# Fitting a nanobody to ubiquitin-related modifier 1

A phenylalanine sits on one of the target's strands, with leucine, methionine and isoleucine for company and charged residues nearby. This is the site our 121-residue nanobody addresses on the ubiquitin-related modifier 1 homolog from Cucujiformia. Every structure and every change in binding here comes from computation, not experiment.

Target sequence: MKVNCEYGGGCDLLFGTKQETYELPSSSTAWTVGELLLWLAEKHLKTTQENFLQGDSVRPGILVMINEMDWELLDTTNYVLKENDTVIFFSTLHGG

Starting nanobody: EVQLVESGGGTVQPGGSLRLSCEVSGTIRRILLDGWDRQAPGKQRELVATIDSRGGTNYADSVKGRFAISRDKDKNTVYLEMNNLKPEDTAVYYCDVLYRSAETNDVGMSWGQGTQVTVSS

Here is the predicted structure of the unmutated complex.
Amino acid sequence: MKVNCEYGGGCDLLFGTKQETYELPSSSTAWTVGELLLWLAEKHLKTTQENFLQGDSVRPGILVMINEMDWELLDTTNYVLKENDTVIFFSTLHGG
Amino acid sequence: EVQLVESGGGTVQPGGSLRLSCEVSGTIRRILLDGWDRQAPGKQRELVATIDSRGGTNYADSVKGRFAISRDKDKNTVYLEMNNLKPEDTAVYYCDVLYRSAETNDVGMSWGQGTQVTVSS
Repeated sequence: MKVNCEYGGGCDLLFGTKQETYELPSSSTAWTVGELLLWLAEKHLKTTQENFLQGDSVRPGILVMINEMDWELLDTTNYVLKENDTVIFFSTLHGG
Repeated sequence: EVQLVESGGGTVQPGGSLRLSCEVSGTIRRILLDGWDRQAPGKQRELVATIDSRGGTNYADSVKGRFAISRDKDKNTVYLEMNNLKPEDTAVYYCDVLYRSAETNDVGMSWGQGTQVTVSS
């Protein structure tokens, strides 16, 4: 399954790119955004996981948009990914 | 580039109302998220309200039921209607925009200079 990830506001430094299309490993179950977060942190993060994750979710101050909609309105980590979904991770550290 | 101009701040008595406006301009392909945050003296900046590209809204618990975010797509203007204001709402209010750039097609974020809201008896 292909998903598109975009990074900004400092998240691009955490992953070393502004955009990447990933082929997610085959699974017997559907992929959720929560599973995507863990997979990204394990496989693609260029820094310590605390810069991206807090618990089972993103670090506070990171915005998550799924297909240009606020994930807070889409069941957050429990959202079930679809082929070619676009997920944006943007750090919103205001003040600079 | 992208510019945000806030207006509508001022001083009001407790229980009063204000309407903040934020005009967004520049080289924007799409606005993904409009928002307001605030910073009181000696405190951390906190999220107040957001509205996404489909009109979905999200609010901080401290302002639910009192504040309403809205957008006029024709004017690229975001509003924050603040009702039943309390002294603890005193802060500098910043509008911000998460956007897809018309120049680079990258996702970017911009915020304004802020507008002061003071609630005092």

Numbering runs sequentially along each chain rather than following an antibody scheme. In the starting model, the binder's CDR3 loop covers the target's Phe90, CDR1 reaches target Leu63, Met65 and Glu68, and CDR2 follows the target loop from Glu68 to Asp70. Each mutant is built on and compared with the working design, the best nanobody so far.

## 1. L33F, S53K and D106E

The binder's Leu33 rests against target Leu63 and Met65, Ser53 hydrogen-bonds to the backbone of target Glu68, and Asp106 forms a salt bridge with target Lys18. As a result of these mutations, much of the predicted affinity is lost. No reliable bound arrangement emerges. All three side chains grow, so crowding is plausible, but none can be singled out.

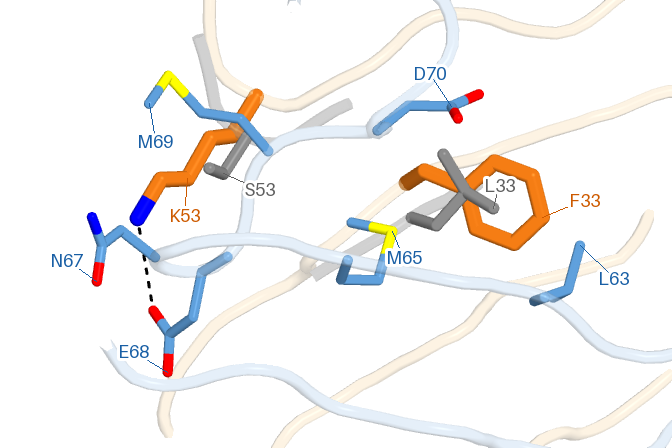
L33F and S53K near target Leu63, Met65 and Glu68, with old side chains gray, new ones orange and target residues blue. In every panel, a dashed line is a polar contact in that particular model; only those that persist from model to model count as bonds in the text.

## 2. D52E

Asp52 in CDR2 lies against target Asp70 and hydrogen-bonds to its backbone. D52E likely makes the nanobody a looser binder. Glu52 touches target Leu73 instead, while binder Arg30 and Ser53 lose their packing and hydrogen bond, respectively, with target Glu68. The charge is unchanged, so the extra carbon probably overshoots the backbone partner.

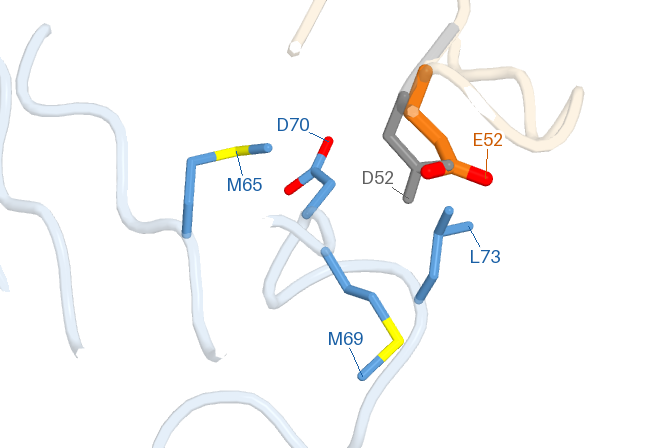
D52E beside target Met69, Asp70 and Leu73.

## 3. R30L, L32Y and M109N

CDR1's Arg30 and Leu32 both touch target Glu68, the arginine through a salt bridge, while CDR3's Met109 covers target Leu63, Phe90 and Thr92. Modelled with the target, this mutant seems a much weaker binder. Its placement is uncertain. Removing a charge pair and putting an amide on a greasy surface could each be costly.

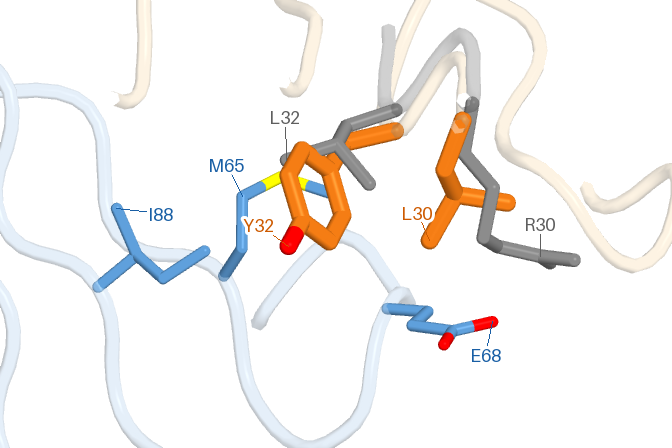
L32Y and R30L with target Met65, Glu68 and Ile88.

## 4. L98Y and G108N

In CDR3, Leu98 contacts target Met65 and Phe90, and Gly108 grazes Phe90. Following these mutations, the nanobody is predicted to bind far more weakly. Tyr98 reaches target Leu63, Phe90 and Thr92, while Asn108 stays peripheral. Binder Leu32 picks up target Met65, but Asp52 loses its backbone hydrogen bond and Met109 leaves target Thr92. The larger ring may be displacing its neighbors.

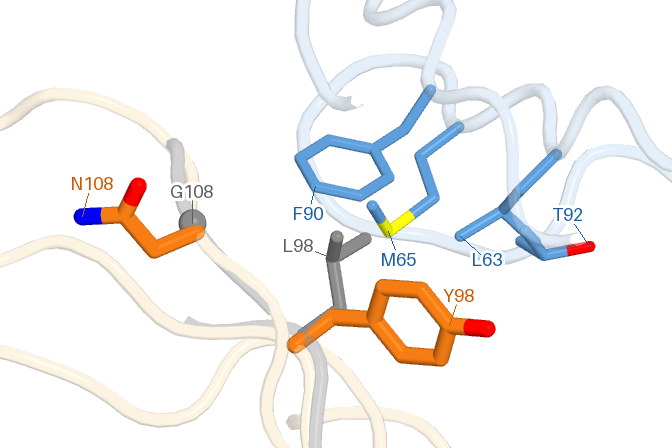
L98Y and G108N among target Leu63, Met65, Phe90 and Thr92.

## 5. G108S

Here only the binder's Gly108, at the fringe of target Phe90, changes. With G108S, predicted affinity is neither gained nor lost to any clear degree. Serine also just brushes the ring, suggesting room for a small side chain. The working design keeps its glycine.

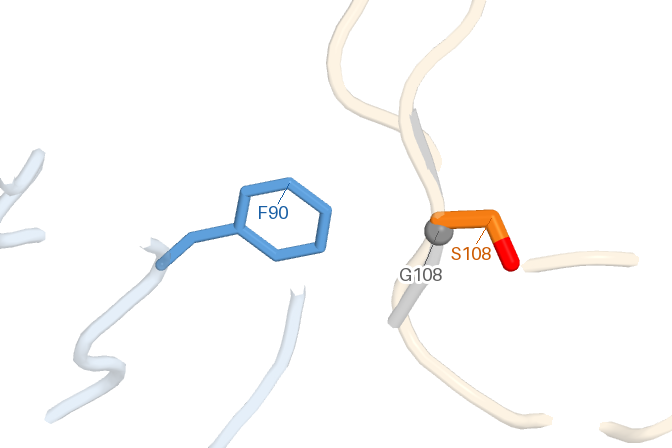
G108S next to target Phe90.

## 6. D96T and L98Y

The binder's Asp96 has no lasting contact with the target, whereas Leu98 sits against target Met65 and Phe90. This pair likely makes a much looser binder. The model cannot settle on a complex. Tyr98 is the common suspect with mutant 4, though it has company both times.

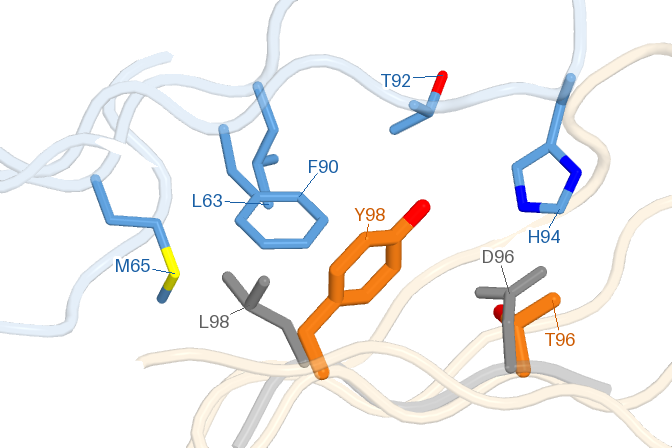
L98Y and D96T near target Met65, Phe90 and His94.

## 7. R54E, G56F and N58S

Along CDR2, Arg54 leans on target Met69, Gly56 skims target Leu73, and Asn58 lightly touches target Asp70 and Glu72. In the model, this variant appears to bind far more weakly, with no dependable position on the target. Reversing a positive charge near so many acidic residues may be one cause.

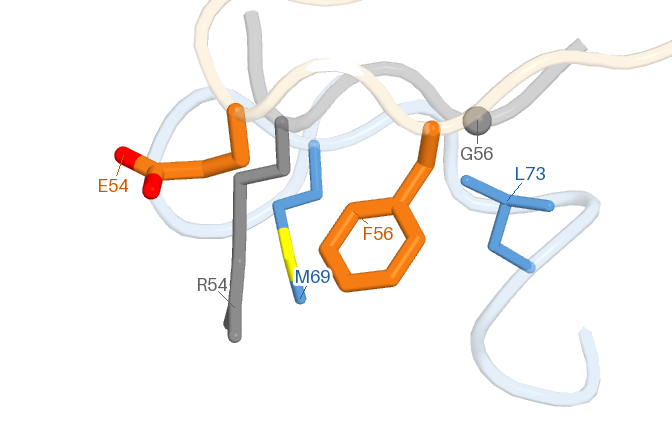
R54E and G56F beside target Met69 and Leu73.

## 8. T50Y and R100P

CDR2's Thr50 only grazes target Asp70, while CDR3's Arg100 forms a salt bridge with target Glu6. After these mutations, predicted binding is much weaker, and no convincing complex forms. Proline cannot make that bridge and restricts the backbone, while tyrosine may not fit where threonine does.

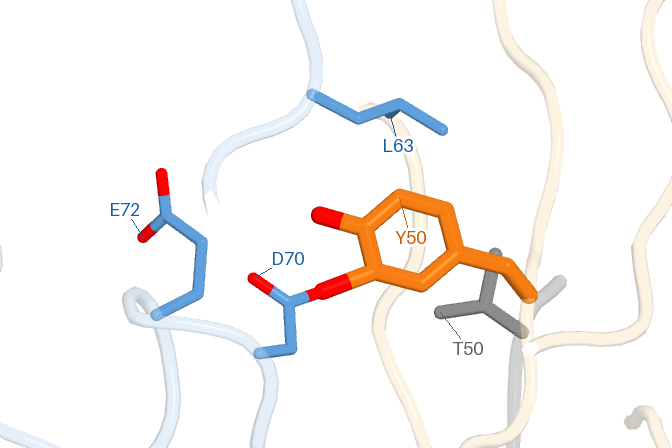
T50Y near target Leu63, Asp70 and Glu72.

## 9. R30I, L32Y and G56N

The binder's Arg30 and Leu32 flank target Glu68, and Gly56 is at the edge of target Leu73. These mutations result in a large loss of computed affinity and leave the docking unresolved. As in mutant 3, the loss of Arg30's charge arrives together with Tyr32, so their effects cannot be separated.

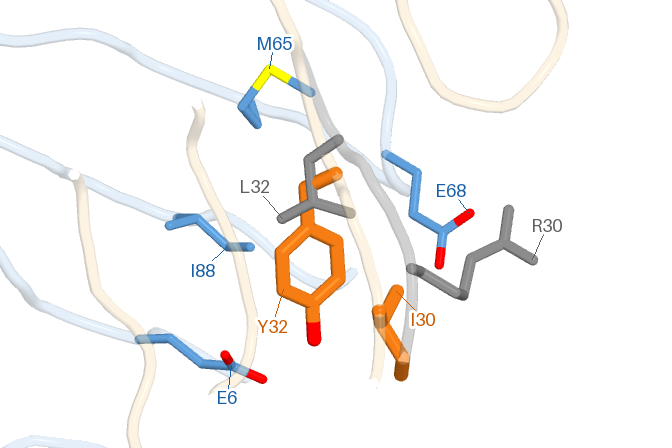
L32Y and R30I with target Glu6, Met65, Glu68 and Ile88.

## 10. D52N, R54Y and G56L

In CDR2, Asp52 holds the backbone of target Asp70, Arg54 touches target Met69, and Gly56 lies near target Leu73. The combination likely loosens binding greatly. There is no trustworthy structure to inspect, but asparagine alters the hydrogen-bonding options at 52, and the other two mutations reshape the same short loop.

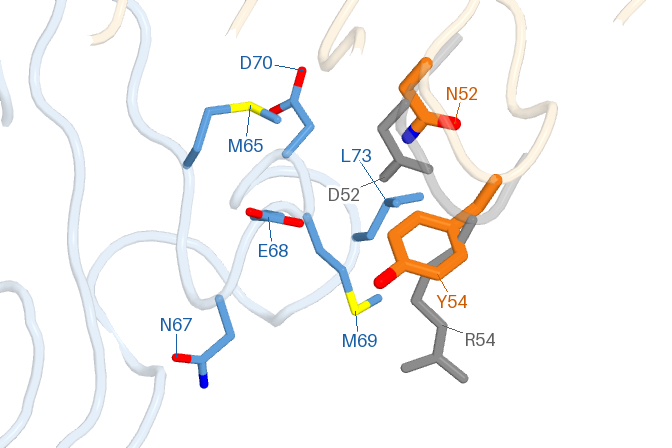
D52N and R54Y along the target loop from Asn67 to Asp70.

## 11. R30E, S53N and V107Q

The binder's Arg30 and Ser53 both engage target Glu68, and Val107 nestles against target Ile88 and Phe90. This variant, as modelled, seems a far weaker binder and finds no secure placement. Glu30 would face a like charge and Gln107 would bring a polar group to a nonpolar patch, either of which could hurt.

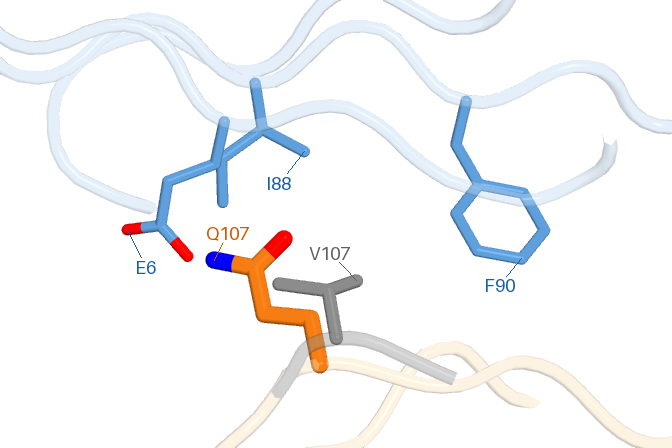
V107Q laid onto the earlier design's pose, near target Glu6, Ile88 and Phe90.

## 12. V107P

This time the binder's Val107, against target Ile88 and Phe90, changes alone. Following V107P, the nanobody is predicted to bind more strongly. Proline keeps the same partners, so the contacts do not explain the gain. Its ring is compact and nonpolar like valine, and may also hold CDR3 in a suitable shape. This mutant becomes the working design.

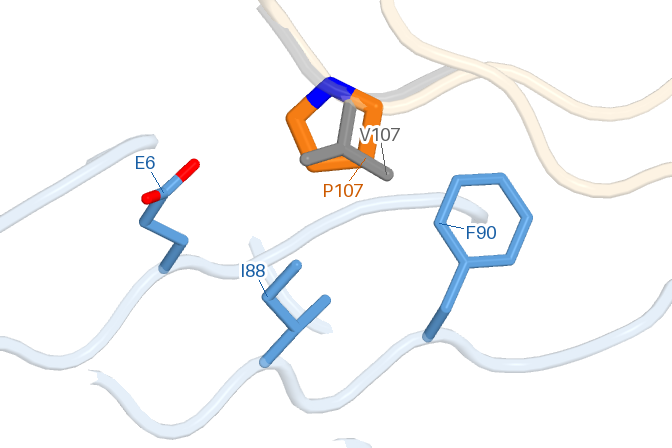
V107P with target Glu6, Ile88 and Phe90.

## 13. S53A, N58R and N105G

The binder's Ser53 bonds to the backbone of target Glu68, Asn58 now rests against target Glu72, and Asn105 has no steady partner. As a result of these mutations, predicted affinity is gained. Arg58 forms a salt bridge with target Asp70 and lies along target Glu72 and Leu73. Ala53 gives up the hydrogen bond, and Gly105 stays clear of the target. A long cation suits this acidic corner and may explain the gain, though it is not tested alone. All three mutations are carried forward.

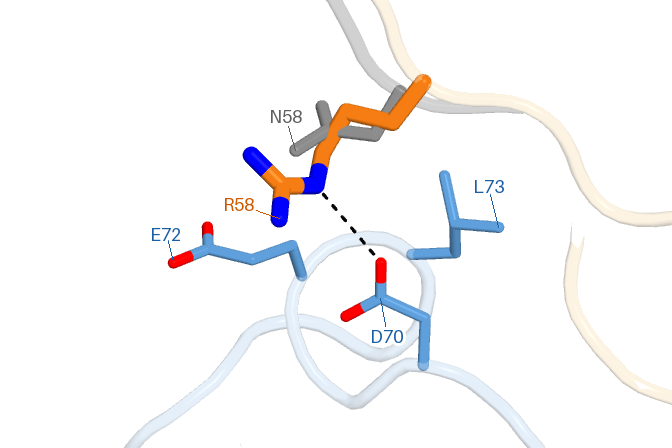
N58R with target Asp70, Glu72 and Leu73.

## 14. L33G

CDR1's Leu33 sits against target Leu63 and Met65. L33G likely makes the nanobody a much looser binder, and no well-defined complex remains. With just one mutation, the loss belongs to this position. Glycine probably leaves a hole over the hydrophobic strand and lets the loop flex.

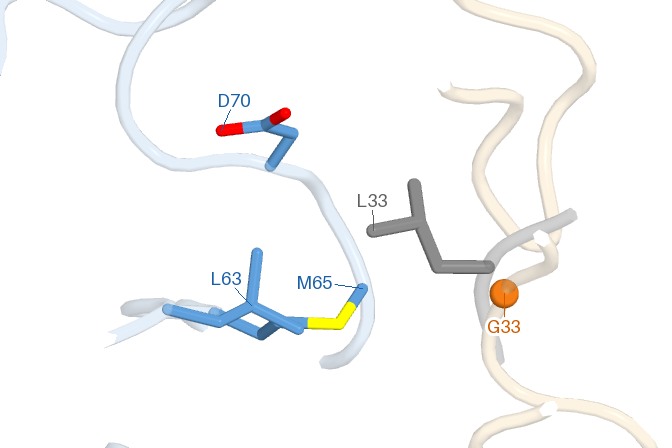
L33G near target Leu63, Met65 and Asp70.

## 15. R30Y, R54H and G56Y

The binder's Arg30 pairs with target Glu68, Arg54 touches target Met69, and Gly56 skims target Leu73. The modelled variant is seemingly a weaker binder. Tyr30 hydrogen-bonds to Glu68, His54 keeps Met69, and Tyr56 reaches both Met69 and Leu73, but binder Asp52 loses its hold on target Asp70. The new aromatic contacts apparently cannot repay that loss and the missing salt bridge.

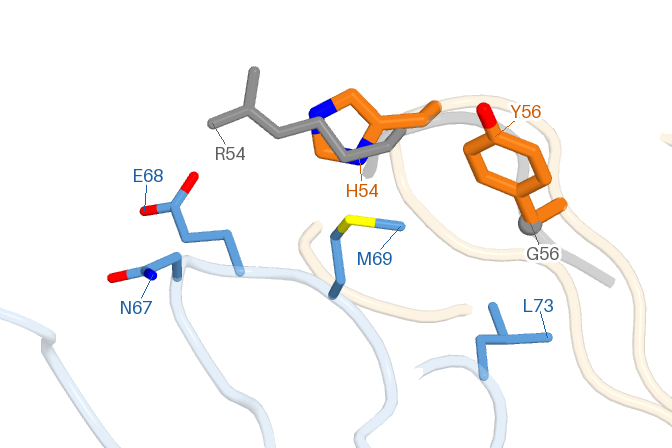
R54H and G56Y beside target Glu68, Met69 and Leu73.

## 16. L32R and T57I

CDR1's Leu32 lies against target Glu68, and CDR2's Thr57 brushes target Leu73. Following these mutations, binding is expected to be much weaker. Arg32 forms salt bridges with target Glu6 and Glu68 and touches target Ile88, while Ile57 remains marginal. Binder Pro107 gains target Glu6, but Leu33 leaves target Leu63 and Leu98 leaves target Met65. Burying a charge beside the hydrophobic patch may cost more than the bridges return.

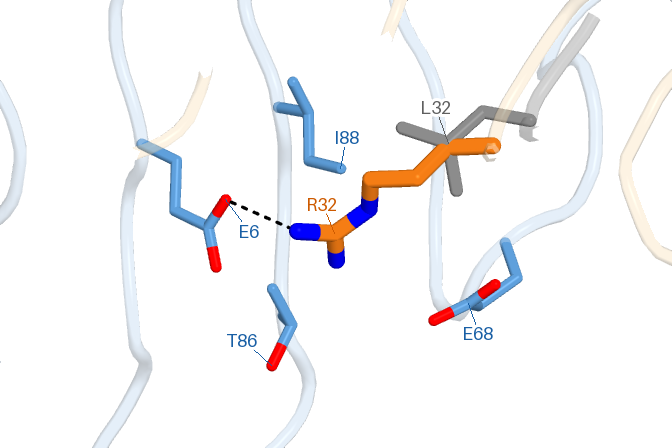
L32R among target Glu6, Glu68, Thr86 and Ile88.

## 17. S101I and G108S

In CDR3, Ser101 makes no consistent target contact and Gly108 grazes target Phe90. With this pair, computed affinity rises, and both mutations join the working design. The contacts do not explain why: neither residue gains a partner, and binder Leu33 and Leu98 lose target Leu63 and Met65, respectively. Mutant 16 loses those same contacts, so they are unlikely to account for its decline by themselves. G108S alone is neutral on the starting design, which hints at Ile101 or the combination, perhaps acting through loop shape.

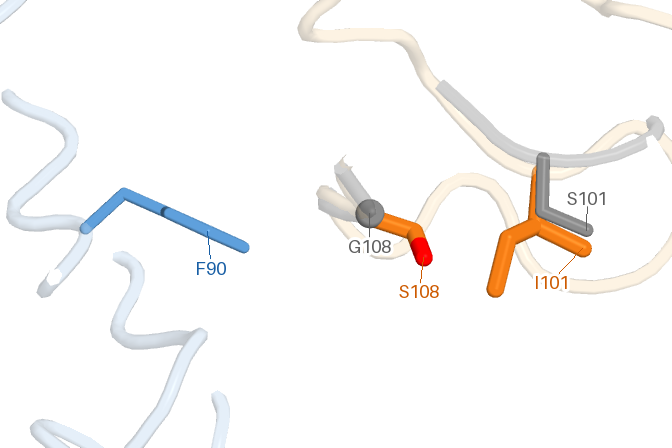
G108S and S101I, with target Phe90.

## 18. L33F, R54P and L98Y

The binder's Leu33 now touches target Met65, Arg54 touches target Met69, and Leu98 touches target Phe90. These mutations likely make a far looser binder. Phe33 spreads over target Leu63, Met65 and Asp70, Tyr98 covers target Leu63, Phe90 and Thr92, and Pro54 keeps Met69. Meanwhile binder Met109 loses Leu63 and Thr92, and Asp106 loses its bridge to target Lys18. The rings may be pushing part of CDR3 away.

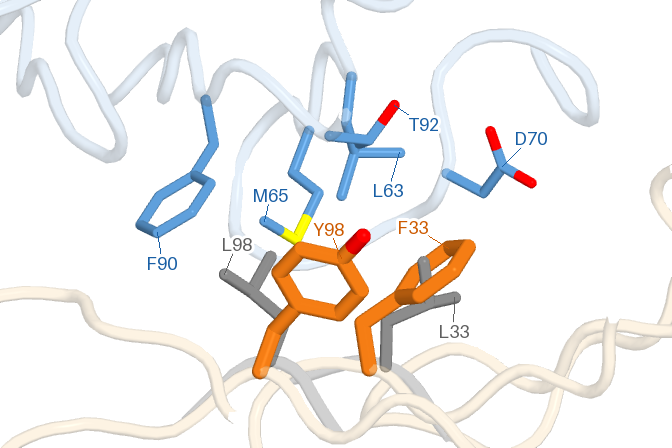
L98Y and L33F over target Leu63, Met65, Asp70, Phe90 and Thr92.

## 19. L98I and D106E

CDR3's Leu98 rests against target Phe90, and Asp106 pairs with target Lys18. In the model, this variant looks like a weaker binder. Ile98 touches target Met65 as well as Phe90, and Glu106 keeps the salt bridge while lying against Lys18. Binder Leu32 gains target Ile88, but Leu33 loses target Met65 and Met109 loses target Leu63. Even conservative swaps seem able to unsettle this packing.

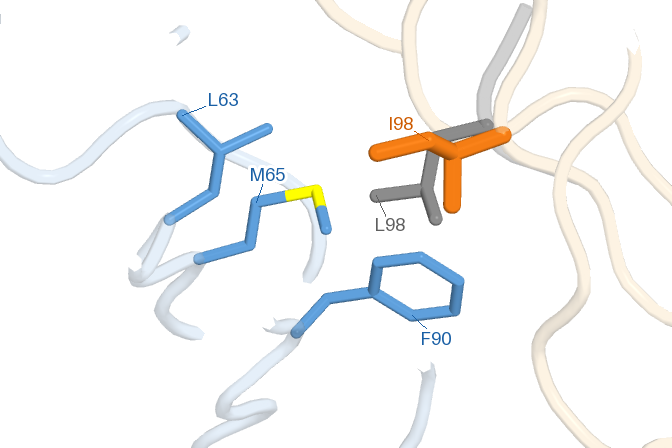
L98I with target Leu63, Met65 and Phe90.

## What this target wants

The best design overall is mutant 17, carrying S53A, N58R, S101I, N105G, V107P and G108S. It has a confidently modelled interface and is predicted to bind far better than the starting nanobody.

Final nanobody: EVQLVESGGGTVQPGGSLRLSCEVSGTIRRILLDGWDRQAPGKQRELVATIDARGGTRYADSVKGRFAISRDKDKNTVYLEMNNLKPEDTAVYYCDVLYRIAETGDPSMSWGQGTQVTVSS

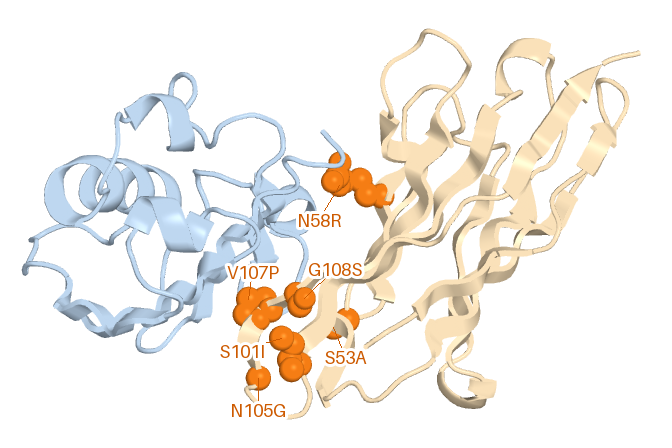
The final complex, with the target pale blue, the binder pale orange and side chains that differ from the start as orange spheres.

At the center, the predictions favor nonpolar side chains of moderate size: binder Leu33 against target Met65, and Leu98, Pro107 and Met109 around target Phe90. The single mutations give the clearest evidence, supporting a side chain at 33 over glycine, and proline over valine at 107.

Around the rim, they favor complementary charges. Binder Arg30, Arg58 and Arg100 meet target Glu68, Asp70 and Glu6, respectively, and Asp106 meets target Lys18. Position 52 prefers the short aspartate that reaches the backbone of target Asp70. Binder Leu32 and Ala53 rest against target Glu68, and Arg54 against target Met69.

The predictions discourage lengthening Asp52 or emptying position 33. Mutants with aromatic rings at 32, 33, 56 or 98, or without Arg30, also fare worse, though each carries other mutations too. A new contact is no guarantee of better predicted binding here, and often comes at the expense of one the nanobody already has.